Engineer: The target is a DUF7673 domain-containing protein: MKTQTLTREEFIAQFIAKQEQERANCADMRKDPQACATVLWKLACGDTSGGRAASALLLSLWNNHFAANMRDVMGNLDIKHTEAVLGLLEHMGGGCWLERYLTQDQIVRVIDQWGEFHEVRRVRA
The starting binder is a nanobody, numbered sequentially along its chain: QVQLVESGGGLVQAGGSLRLSCAASGLSAFLGAMGWFRQAPGKEREFVAAITRYGDTKYADSVKGRFTISRDNSKNTQYLQMNSLKPEDTAVYYCAARWKSDFGNEEDYRYWGQGTQVTVSS

Modelled complex:
């Protein structure tokens, strides 16, 4: 006999399980902050909505001259890159920042393309 | 934060030379372009010269061949060597900088120094 049509709840469960598998496939990268930074940096070098999102995240972790809206960041990244964000964030703070994982030239590359877009601006009122 | 401080202005005879310096602080190693603008009394501020992080240069036609812009990355400082000065070069000279490695227009420069006076007497 042919397979039965999924119920709404079976479809939702299948969708959730697929997402959990995709996250599990990122486990090795997720544990390696250097790999996470590199994956995000490669995306940030692209002229895409994901590049815009990744660059905001990276620059905000590098210096408080730059800001990121985390809903925009997470909403414009696929699971691989949201896992890279989480893996990188686990190692940020307490004196440990992005420059441990990216070179000055890599940071300059992101600033050159995206810096003026993500720079914090003072409110004039 | 980025701060720019000019120095090297002063009074000079026509035909003479001056070297302006612009020291940058803070995140200055990451600035993509730096440049000079000048404003004479009663005139609008005008572009003089700019240099990108990668060494590309641009000059206003009125200063080509007489002025040379350079950048010393080890000191986070840019220089404007001004030779064969003319009375019409008299102005306040402003150092300016932006993040992108592109010459852009005046409105694209986010950071500005206080200005240094250059006076060329005949």
């Amino acid at each position: 006999m042919k397979t039965q049509t999924l119920t709404r709840e079976e479809f939702i469960a299948q969708f959730i399980a697929k997402q959990e598998q995709e996250r599990a496939n990122c486990a090795d990268m997720r544990k390696d902050p250097q790999a996470c930074a590199t994956v995000l940096w490669k995306l940030a070098c692209g002229d895409t909505s994901g590049g815009r999102a990744a660059s905001a995240l990276l620059l905000s972790l590098w210096n408080n001259h730059f800001a990121a809206n985390m809903r925009d960041v997470m909403g414009n990244l696929d699971i691989k890159h949201t896992e890279a964000v989480l893996g990188l964030l686990e190692h940020m703070g307490g004196g440990c920042w992005l420059e441990r994982y990216l070179t000055q030239d890599q940071i300059v590359r992101v600033i050159d393309q995206w810096g003026e877009f993500h720079e914090v601006r003072r409110v004039r009122a | 934060q980025v701060q720019l401080v000019e120095s090297g202005g002063g009074l000079v005879q026509a035909g003479g030379s001056l070297r302006l310096s612009c020291a940058a602080s803070g995140l200055s190693a990451f600035l993509g372009a730096m440049g000079w603008f000048r404003q004479a009394p009663g005139k609008e501020r005008e572009f003089v010269a700019a240099i990108t992080r990668y060494g590309d240069t641009k000059y206003a036609d009125s200063v080509k061949g007489r002025f040379t812009i350079s950048r010393d990355n080890s000191k986070n400082t840019q220089y404007l060597q001004m030779n064969s000065l003319k009375p019409e070069d008299t102005a306040v000279y402003y150092c300016a900088a932006r993040w992108k490695s592109d010459f852009g227009n005046e409105e694209d420069y986010r950071y500005w120094g206080q200005g240094t006076q250059v006076t060329v007497s005949s």

Analyst: All structures and binding outcomes here are computed, not measured.

Engineer: Does A29T+R53D+Y54L+S101D in the binder favour binding or disfavour it?

Analyst: Strongly disfavours it, by prediction. In the starting binder, R53 rests on target V108, Y54 grazes it, S101 hydrogen-bonds to target D112, and A29 has no stable partner. The variant has no reliable pose, but two new carboxylates near acidic D112 would plausibly be repelled.

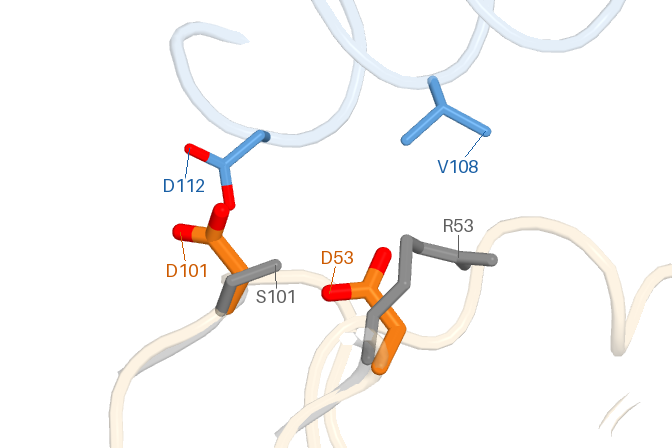
R53D+S101D overlaid on the earlier pose, with old side chains gray, new ones orange, and target V108 and D112 blue. Each close-up shows one of several predicted models, with close polar atoms joined by dashes; the text follows the consensus of the predictions, so the two can differ.

Engineer: Does the F30D+S101W variant bind less or more avidly than the current lead, our starting design?

Analyst: Far less avidly, as modelled. Binder F30 sits against target W62, Q104, V108 and I111, a largely hydrophobic patch where aspartate would be costly to bury. Tryptophan also removes the serine hydroxyl facing target D112. Either could matter, and the new contacts are uncertain.

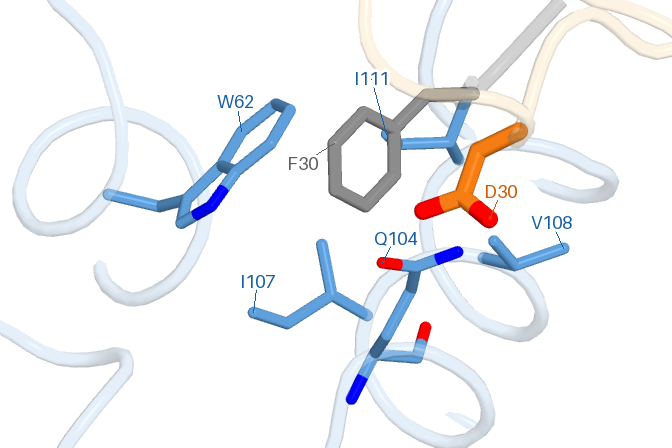
F30D on the earlier pose, among target W62, Q104, V108 and I111.

Engineer: Give me a call on K100V+Y111F: keep, cut, or indifferent?

Analyst: Cut; predicted binding worsens sharply. Binder K100 hydrogen-bonds to target E116 through its backbone, and binder Y111 hydrogen-bonds to target E119. With no dependable placement for the variant, I can only infer that branched valine distorts the loop or that the tyrosine hydroxyl is missed.

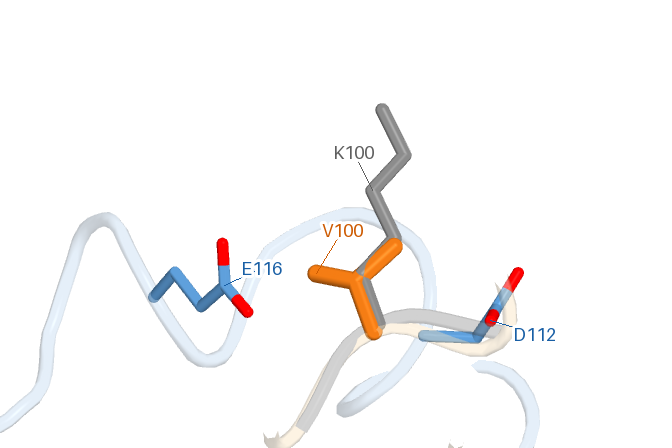
K100V on the earlier pose, near target D112 and E116.

Engineer: Is binding preserved in the L27Y+R110E variant?

Analyst: No, it's predicted to fall. Binder L27 lies against target W62, N63 and H65, while binder R110 forms a salt bridge with target E119, close to the target's positive R121. Glutamate might suit R121, but gives up the bridge and could repel E119. The variant's geometry is unresolved.

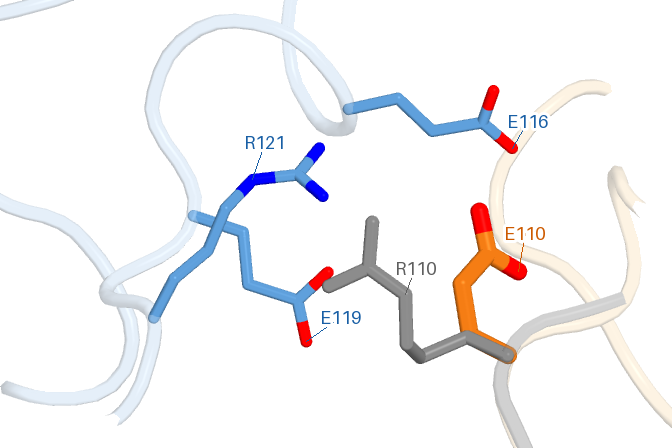
R110E on the earlier pose, beside target E116, E119 and R121.

Engineer: Does F30I+R110W favour binding or disfavour it?

Analyst: Disfavours it, the prediction says. Isoleucine offers the target's W62 patch a smaller hydrophobic side chain, while tryptophan cannot replace the charge pairing with target E119. The missing charge is a reasonable suspect, but there is no trustworthy pose and this round doesn't separate the two.

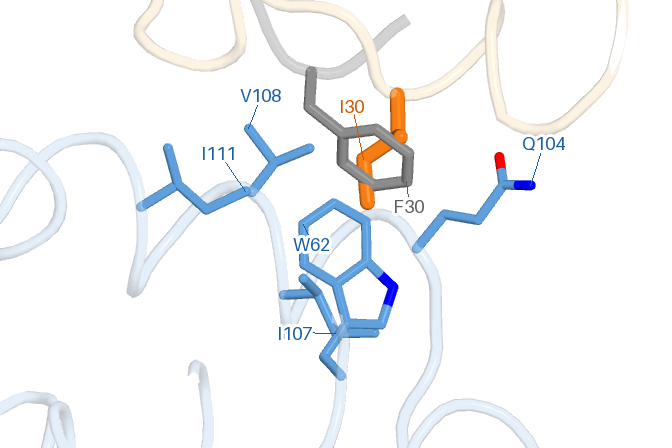
F30I with target W62, Q104, V108 and I111.

Engineer: Does L27F+A29G+S101I+Y111S bind less or more avidly than the current lead?

Analyst: Much less avidly, by prediction. Isoleucine lacks the hydroxyl that binder S101 offers target D112, and serine is probably too short to reach target E119 as binder Y111 does. Glycine may loosen CDR1 while phenylalanine adds bulk near target H65. No clear pose distinguishes these possibilities.

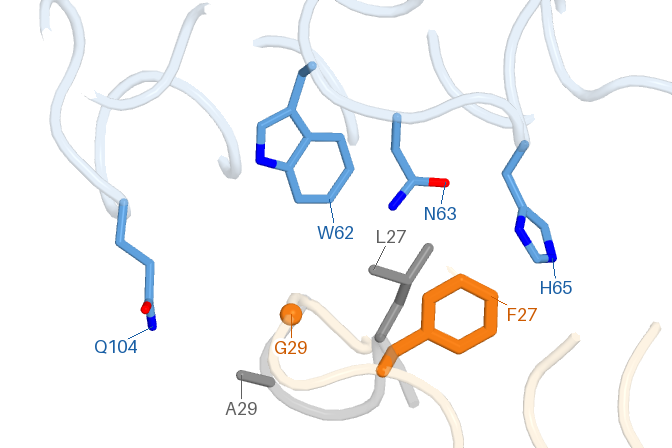
L27F+A29G on the earlier pose, by target W62, N63, H65 and Q104.

Engineer: Your call on A33T+Y54D+N105T+E107D: keep, cut, or indifferent?

Analyst: Cut; computed binding worsens. Binder Y54 only brushes target V108, and the other three make no lasting contact. The variant can't be placed with confidence, and the contacts don't explain the loss.

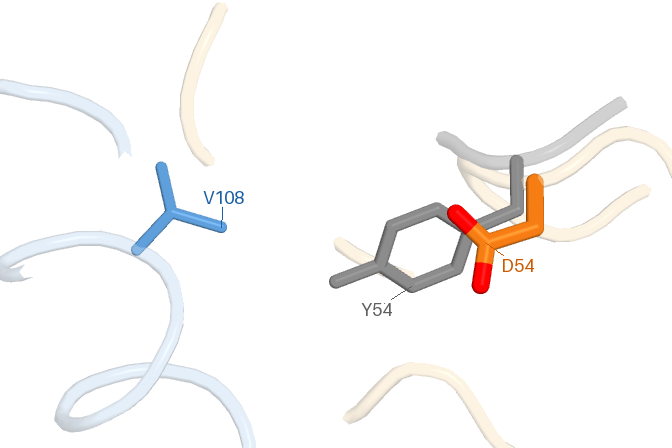
Y54D with target V108.

Engineer: Is binding preserved with F30M+W99R+S101K+R110Y?

Analyst: No, it's expected to drop steeply. Binder W99 nestles among target H65, F66, I111, E116 and E119, and arginine probably fits the hydrophobic part poorly. The other substitutions remove the ring on target W62, the hydroxyl at D112 and the bridge to E119. No credible pose emerges, so blame can't be assigned.

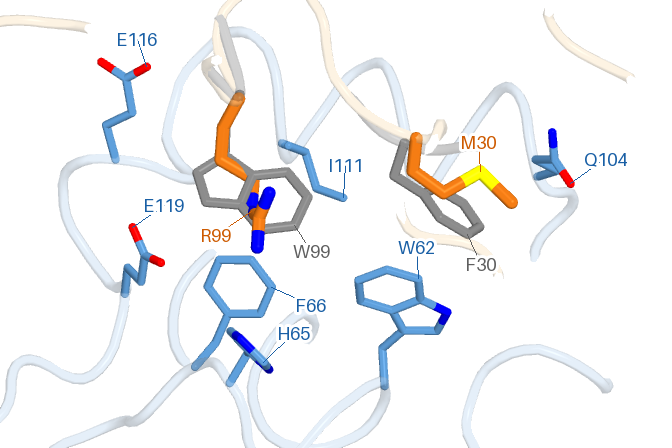
W99R+F30M on the earlier pose, amid target W62, H65, F66, I111 and E119.

Engineer: Does R53N+D108W favour binding or disfavour it?

Analyst: Heavily disfavours it, as modelled. Asparagine may be too short to cover target V108 as binder R53 does. Binder D108 scarcely reaches target E116, but a bulky tryptophan there could disturb CDR3. Both are inferences, since the variant's placement is uncertain.

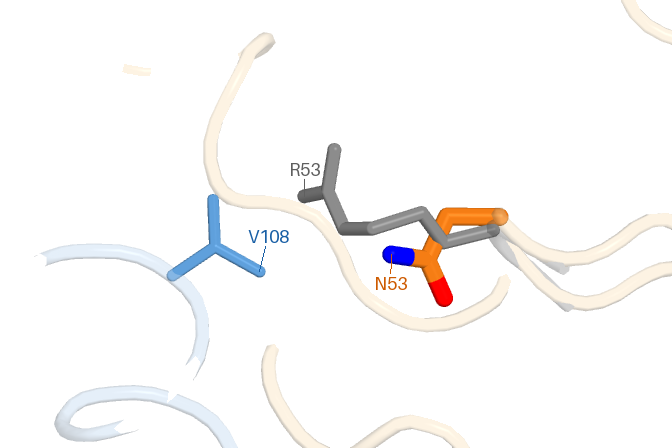
R53N on the earlier pose, next to target V108.

Engineer: Does F30E+R98Y+K100R+R110L bind less or more avidly than the current lead?

Analyst: Far less avidly, by prediction. Binder R98 and R110 form salt bridges with target E116 and E119 respectively, and both become neutral. Glutamate brings charge to the target's hydrophobic W62 patch, while K100R is conservative. Lacking a firm pose, I suspect poorer matching of both charge and hydrophobicity.

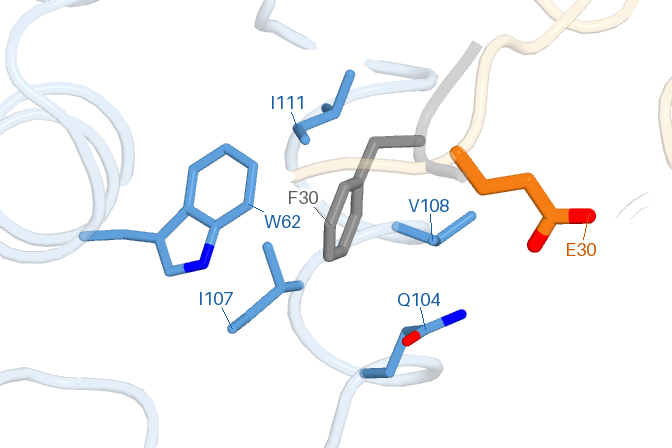
F30E on the earlier pose, facing target W62, Q104, V108 and I111.

Engineer: Keep, cut, or indifferent on W99L+E107D?

Analyst: Keep; predicted binding improves, and both substitutions enter the current lead. Binder L99 retains packing against target F66, I111, E116 and E119, plus the backbone hydrogen bond to E116, and adds G115. It gives up tryptophan's contact with H65 and hydrogen bond to E119, while binder L27 leaves target N63.

Leucine may sit more snugly against the target helix, where glycine lets a side chain approach closely. Binder position 107 has no steady contact before or after, but its contribution can't be excluded.

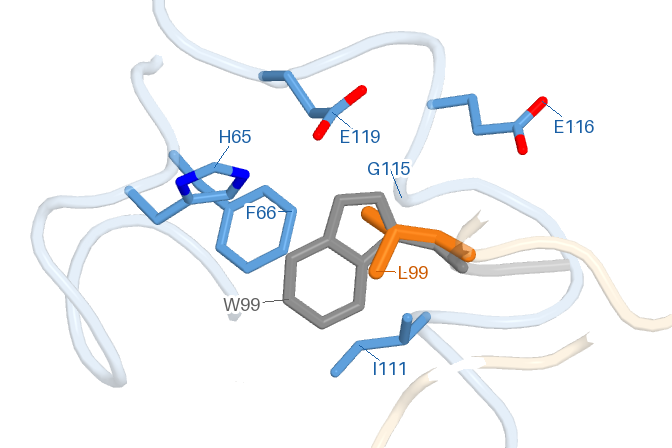
W99L among target H65, F66, I111, G115, E116 and E119.

Engineer: Is binding preserved when that lead takes L31F+R98G+L99W+R110K?

Analyst: No, modelled binding is greatly reduced. Glycine removes binder R98's bridge to target E116 and may slacken the loop. Lysine keeps binder R110's charge but may not reproduce its bonds to target E119 and the E116 backbone. L99W undoes the previous substitution, and binder L31 has no regular contact to lose. The new arrangement is unclear.

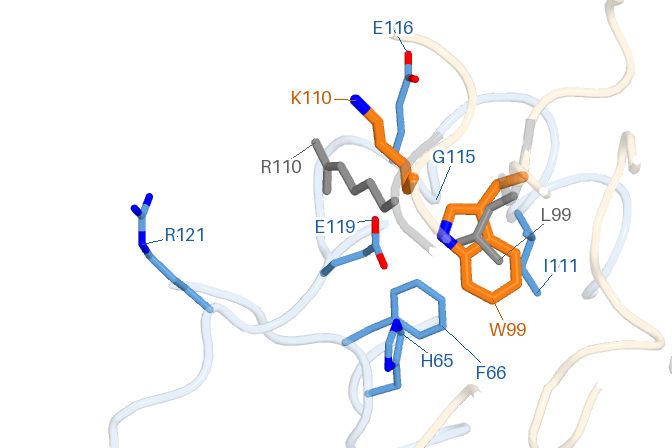
L99W+R110K with target F66, I111, G115, E116, E119 and R121.

Engineer: Does A29Y+F30I+T52N+Y54T favour binding or disfavour it?

Analyst: Favours it, by prediction, so all four join the current lead. Binder Y29 lies against target W62, Q104 and V108, where alanine had no stable contact. Binder I30 keeps W62 and I111 but relinquishes Q104 and V108. Binder positions 52 and 54 have no steady partners on either side of the change.

Elsewhere, binder K100 gains a hydrogen bond to the target's Q113 backbone and packing against E116, and binder R110 now leans on target R121. Binder Q1 loses a backbone hydrogen bond to target H65, and binder L27 leaves target W62.

F30I fares worse alongside R110W, so context seems to matter. Here tyrosine and isoleucine may share a patch that phenylalanine covered alone, though no substitution is isolated.

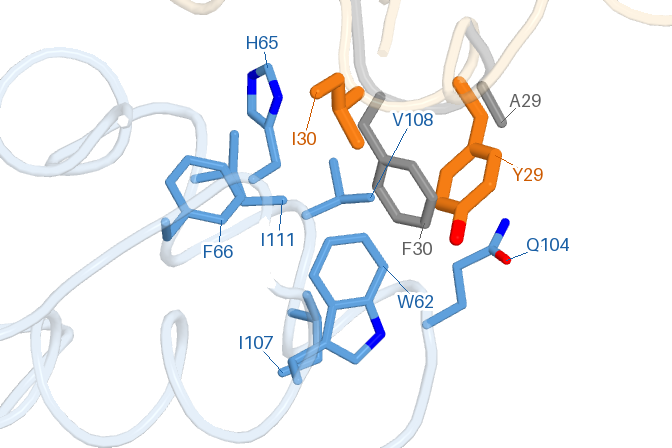
F30I+A29Y with target W62, Q104, V108 and I111.

Engineer: Does Y29L+L99F+R110K+Y111F bind less or more avidly than this lead?

Analyst: Much less avidly, as computed. The binder loses Y29's ring on target W62 and Y111's hydroxyl, which now bonds to target H65 and E119. Phenylalanine might crowd target G115, and lysine might pair less well with E119. The pose is too uncertain to say which dominates.

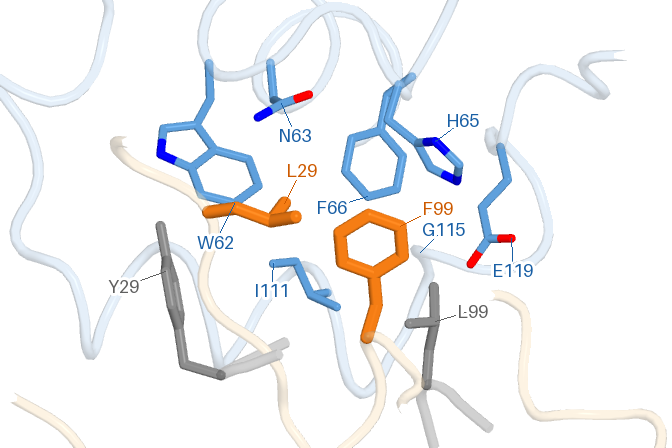
L99F+Y29L with target W62, F66, I111 and G115.

Engineer: Give me a call on L27Q+S101Q: keep, cut, or indifferent?

Analyst: Cut; expected binding falls a long way. Binder L27 rests on target H65, and binder S101 holds target D112 through both backbone and side chain. Glutamine is more polar than leucine and perhaps too long for serine's close hydrogen bond, though no dependable structure confirms that.

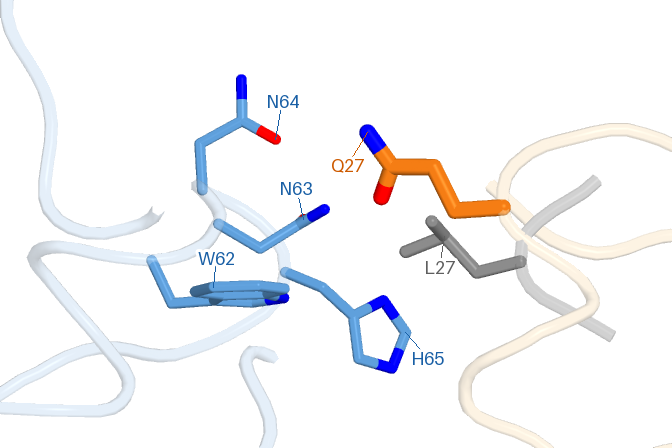
L27Q beside target W62, N63, N64 and H65.

Engineer: Is binding preserved in the I30V+R98Y variant?

Analyst: No, it's predicted to be far weaker. Valine trims the side chain touching target W62 and I111, and tyrosine forfeits the salt bridge to target E116. The new contacts are unknown. Every variant replacing binder R98 fares much worse, which suggests the bridge matters, although other substitutions always accompany it.

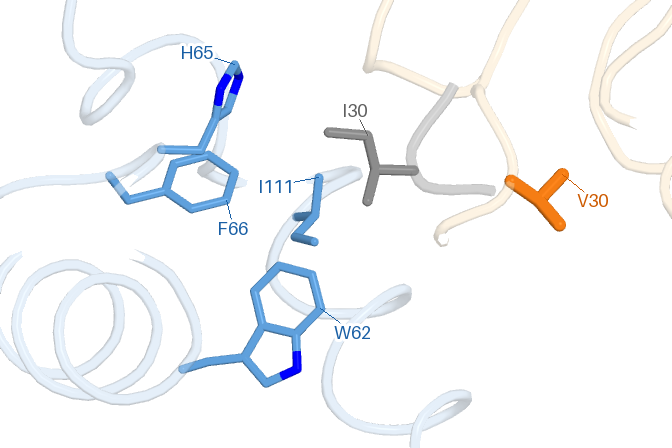
I30V on the earlier pose, near target W62, H65, F66 and I111.

Engineer: Does R53F+L99R+R110W+Y111R favour binding or disfavour it?

Analyst: Strongly disfavours it, as modelled. In the current lead, binder R53 bridges to target D112 as well as touching V108. This variant removes that bridge and binder R110's to target E119, replaces Y111's hydroxyl, and puts charge near target F66 and I111. It has no settled pose, but arginines elsewhere apparently don't compensate.

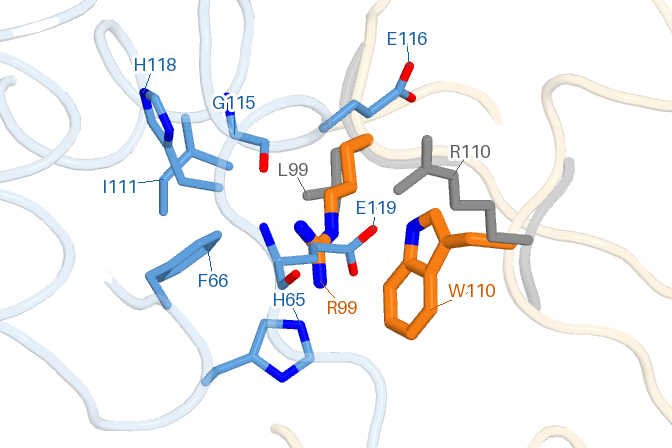
L99R+R110W on the earlier pose, with target F66, I111, E116 and E119.

Engineer: Does R53K+Y111F bind less or more avidly than the current lead?

Analyst: Far less avidly, by prediction. Binder K53 only skims target V108 and loses the bridge to D112. Binder F111 rests against target H65 but cannot hydrogen-bond to it or to E119. Binder L27 also shifts from target H65 to W62, binder K100 loses its bond to target Q113, and binder R110 stops packing against target R121. Both substitutions look conservative, so arginine's reach, tyrosine's hydroxyl, or both probably help seat the wider interface.

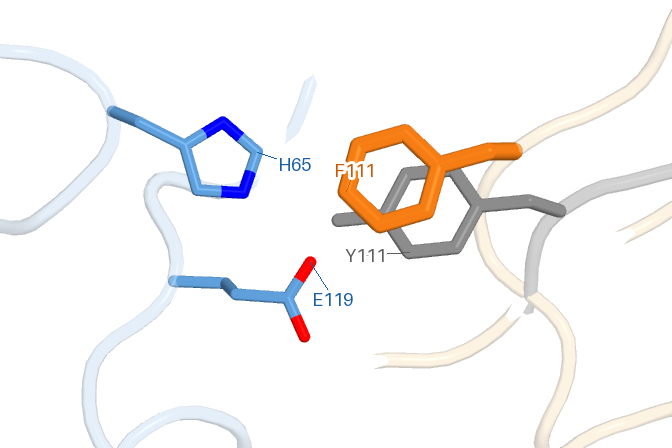
Y111F with target H65 and E119.

Engineer: Which design comes out best overall?

Analyst: The one carrying W99L+E107D and A29Y+F30I+T52N+Y54T. It is predicted to bind far better than the start, with moderate confidence in its interface.
Its sequence is: QVQLVESGGGLVQAGGSLRLSCAASGLSYILGAMGWFRQAPGKEREFVAAINRTGDTKYADSVKGRFTISRDNSKNTQYLQMNSLKPEDTAVYYCAARLKSDFGNEDDYRYWGQGTQVTVSS

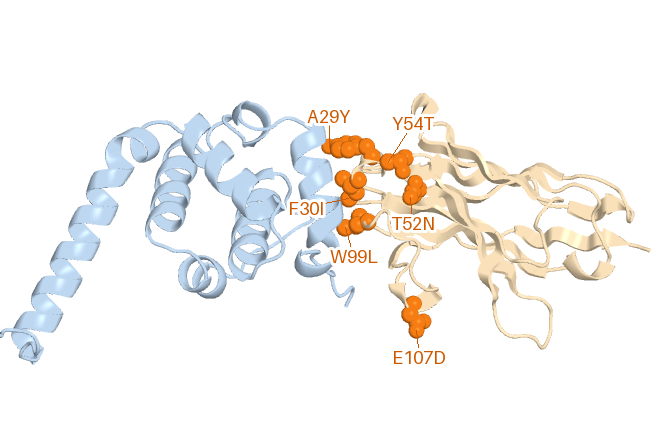
The whole final complex, with the target pale blue, the binder pale orange, and side chains differing from the start as orange spheres.

Engineer: What does this target want from a binder?

Analyst: The predictions favour hydrophobic packing in two neighbouring areas. Binder Y29 and I30, an aromatic beside a branched aliphatic, cover target W62, Q104, V108 and I111. Binder L99 puts a medium-sized hydrophobic side chain against target F66, I111 and G115, with binder L27 nearby on target H65.

They also favour well-placed partners for the target's acids: binder R53 and the small hydroxyl of S101 for target D112, binder R98 and the backbones of L99 and K100 for target E116, and binder R110 and the Y111 hydroxyl for target E119.

Since the substitutions come in groups, each preference is an inference. On that basis, avoid charge at binder positions 30 and 99, acidic or bulky replacements for S101, loss of the Y111 hydroxyl, and replacement of the arginines at 53, 98 and 110, where even lysine may not suffice.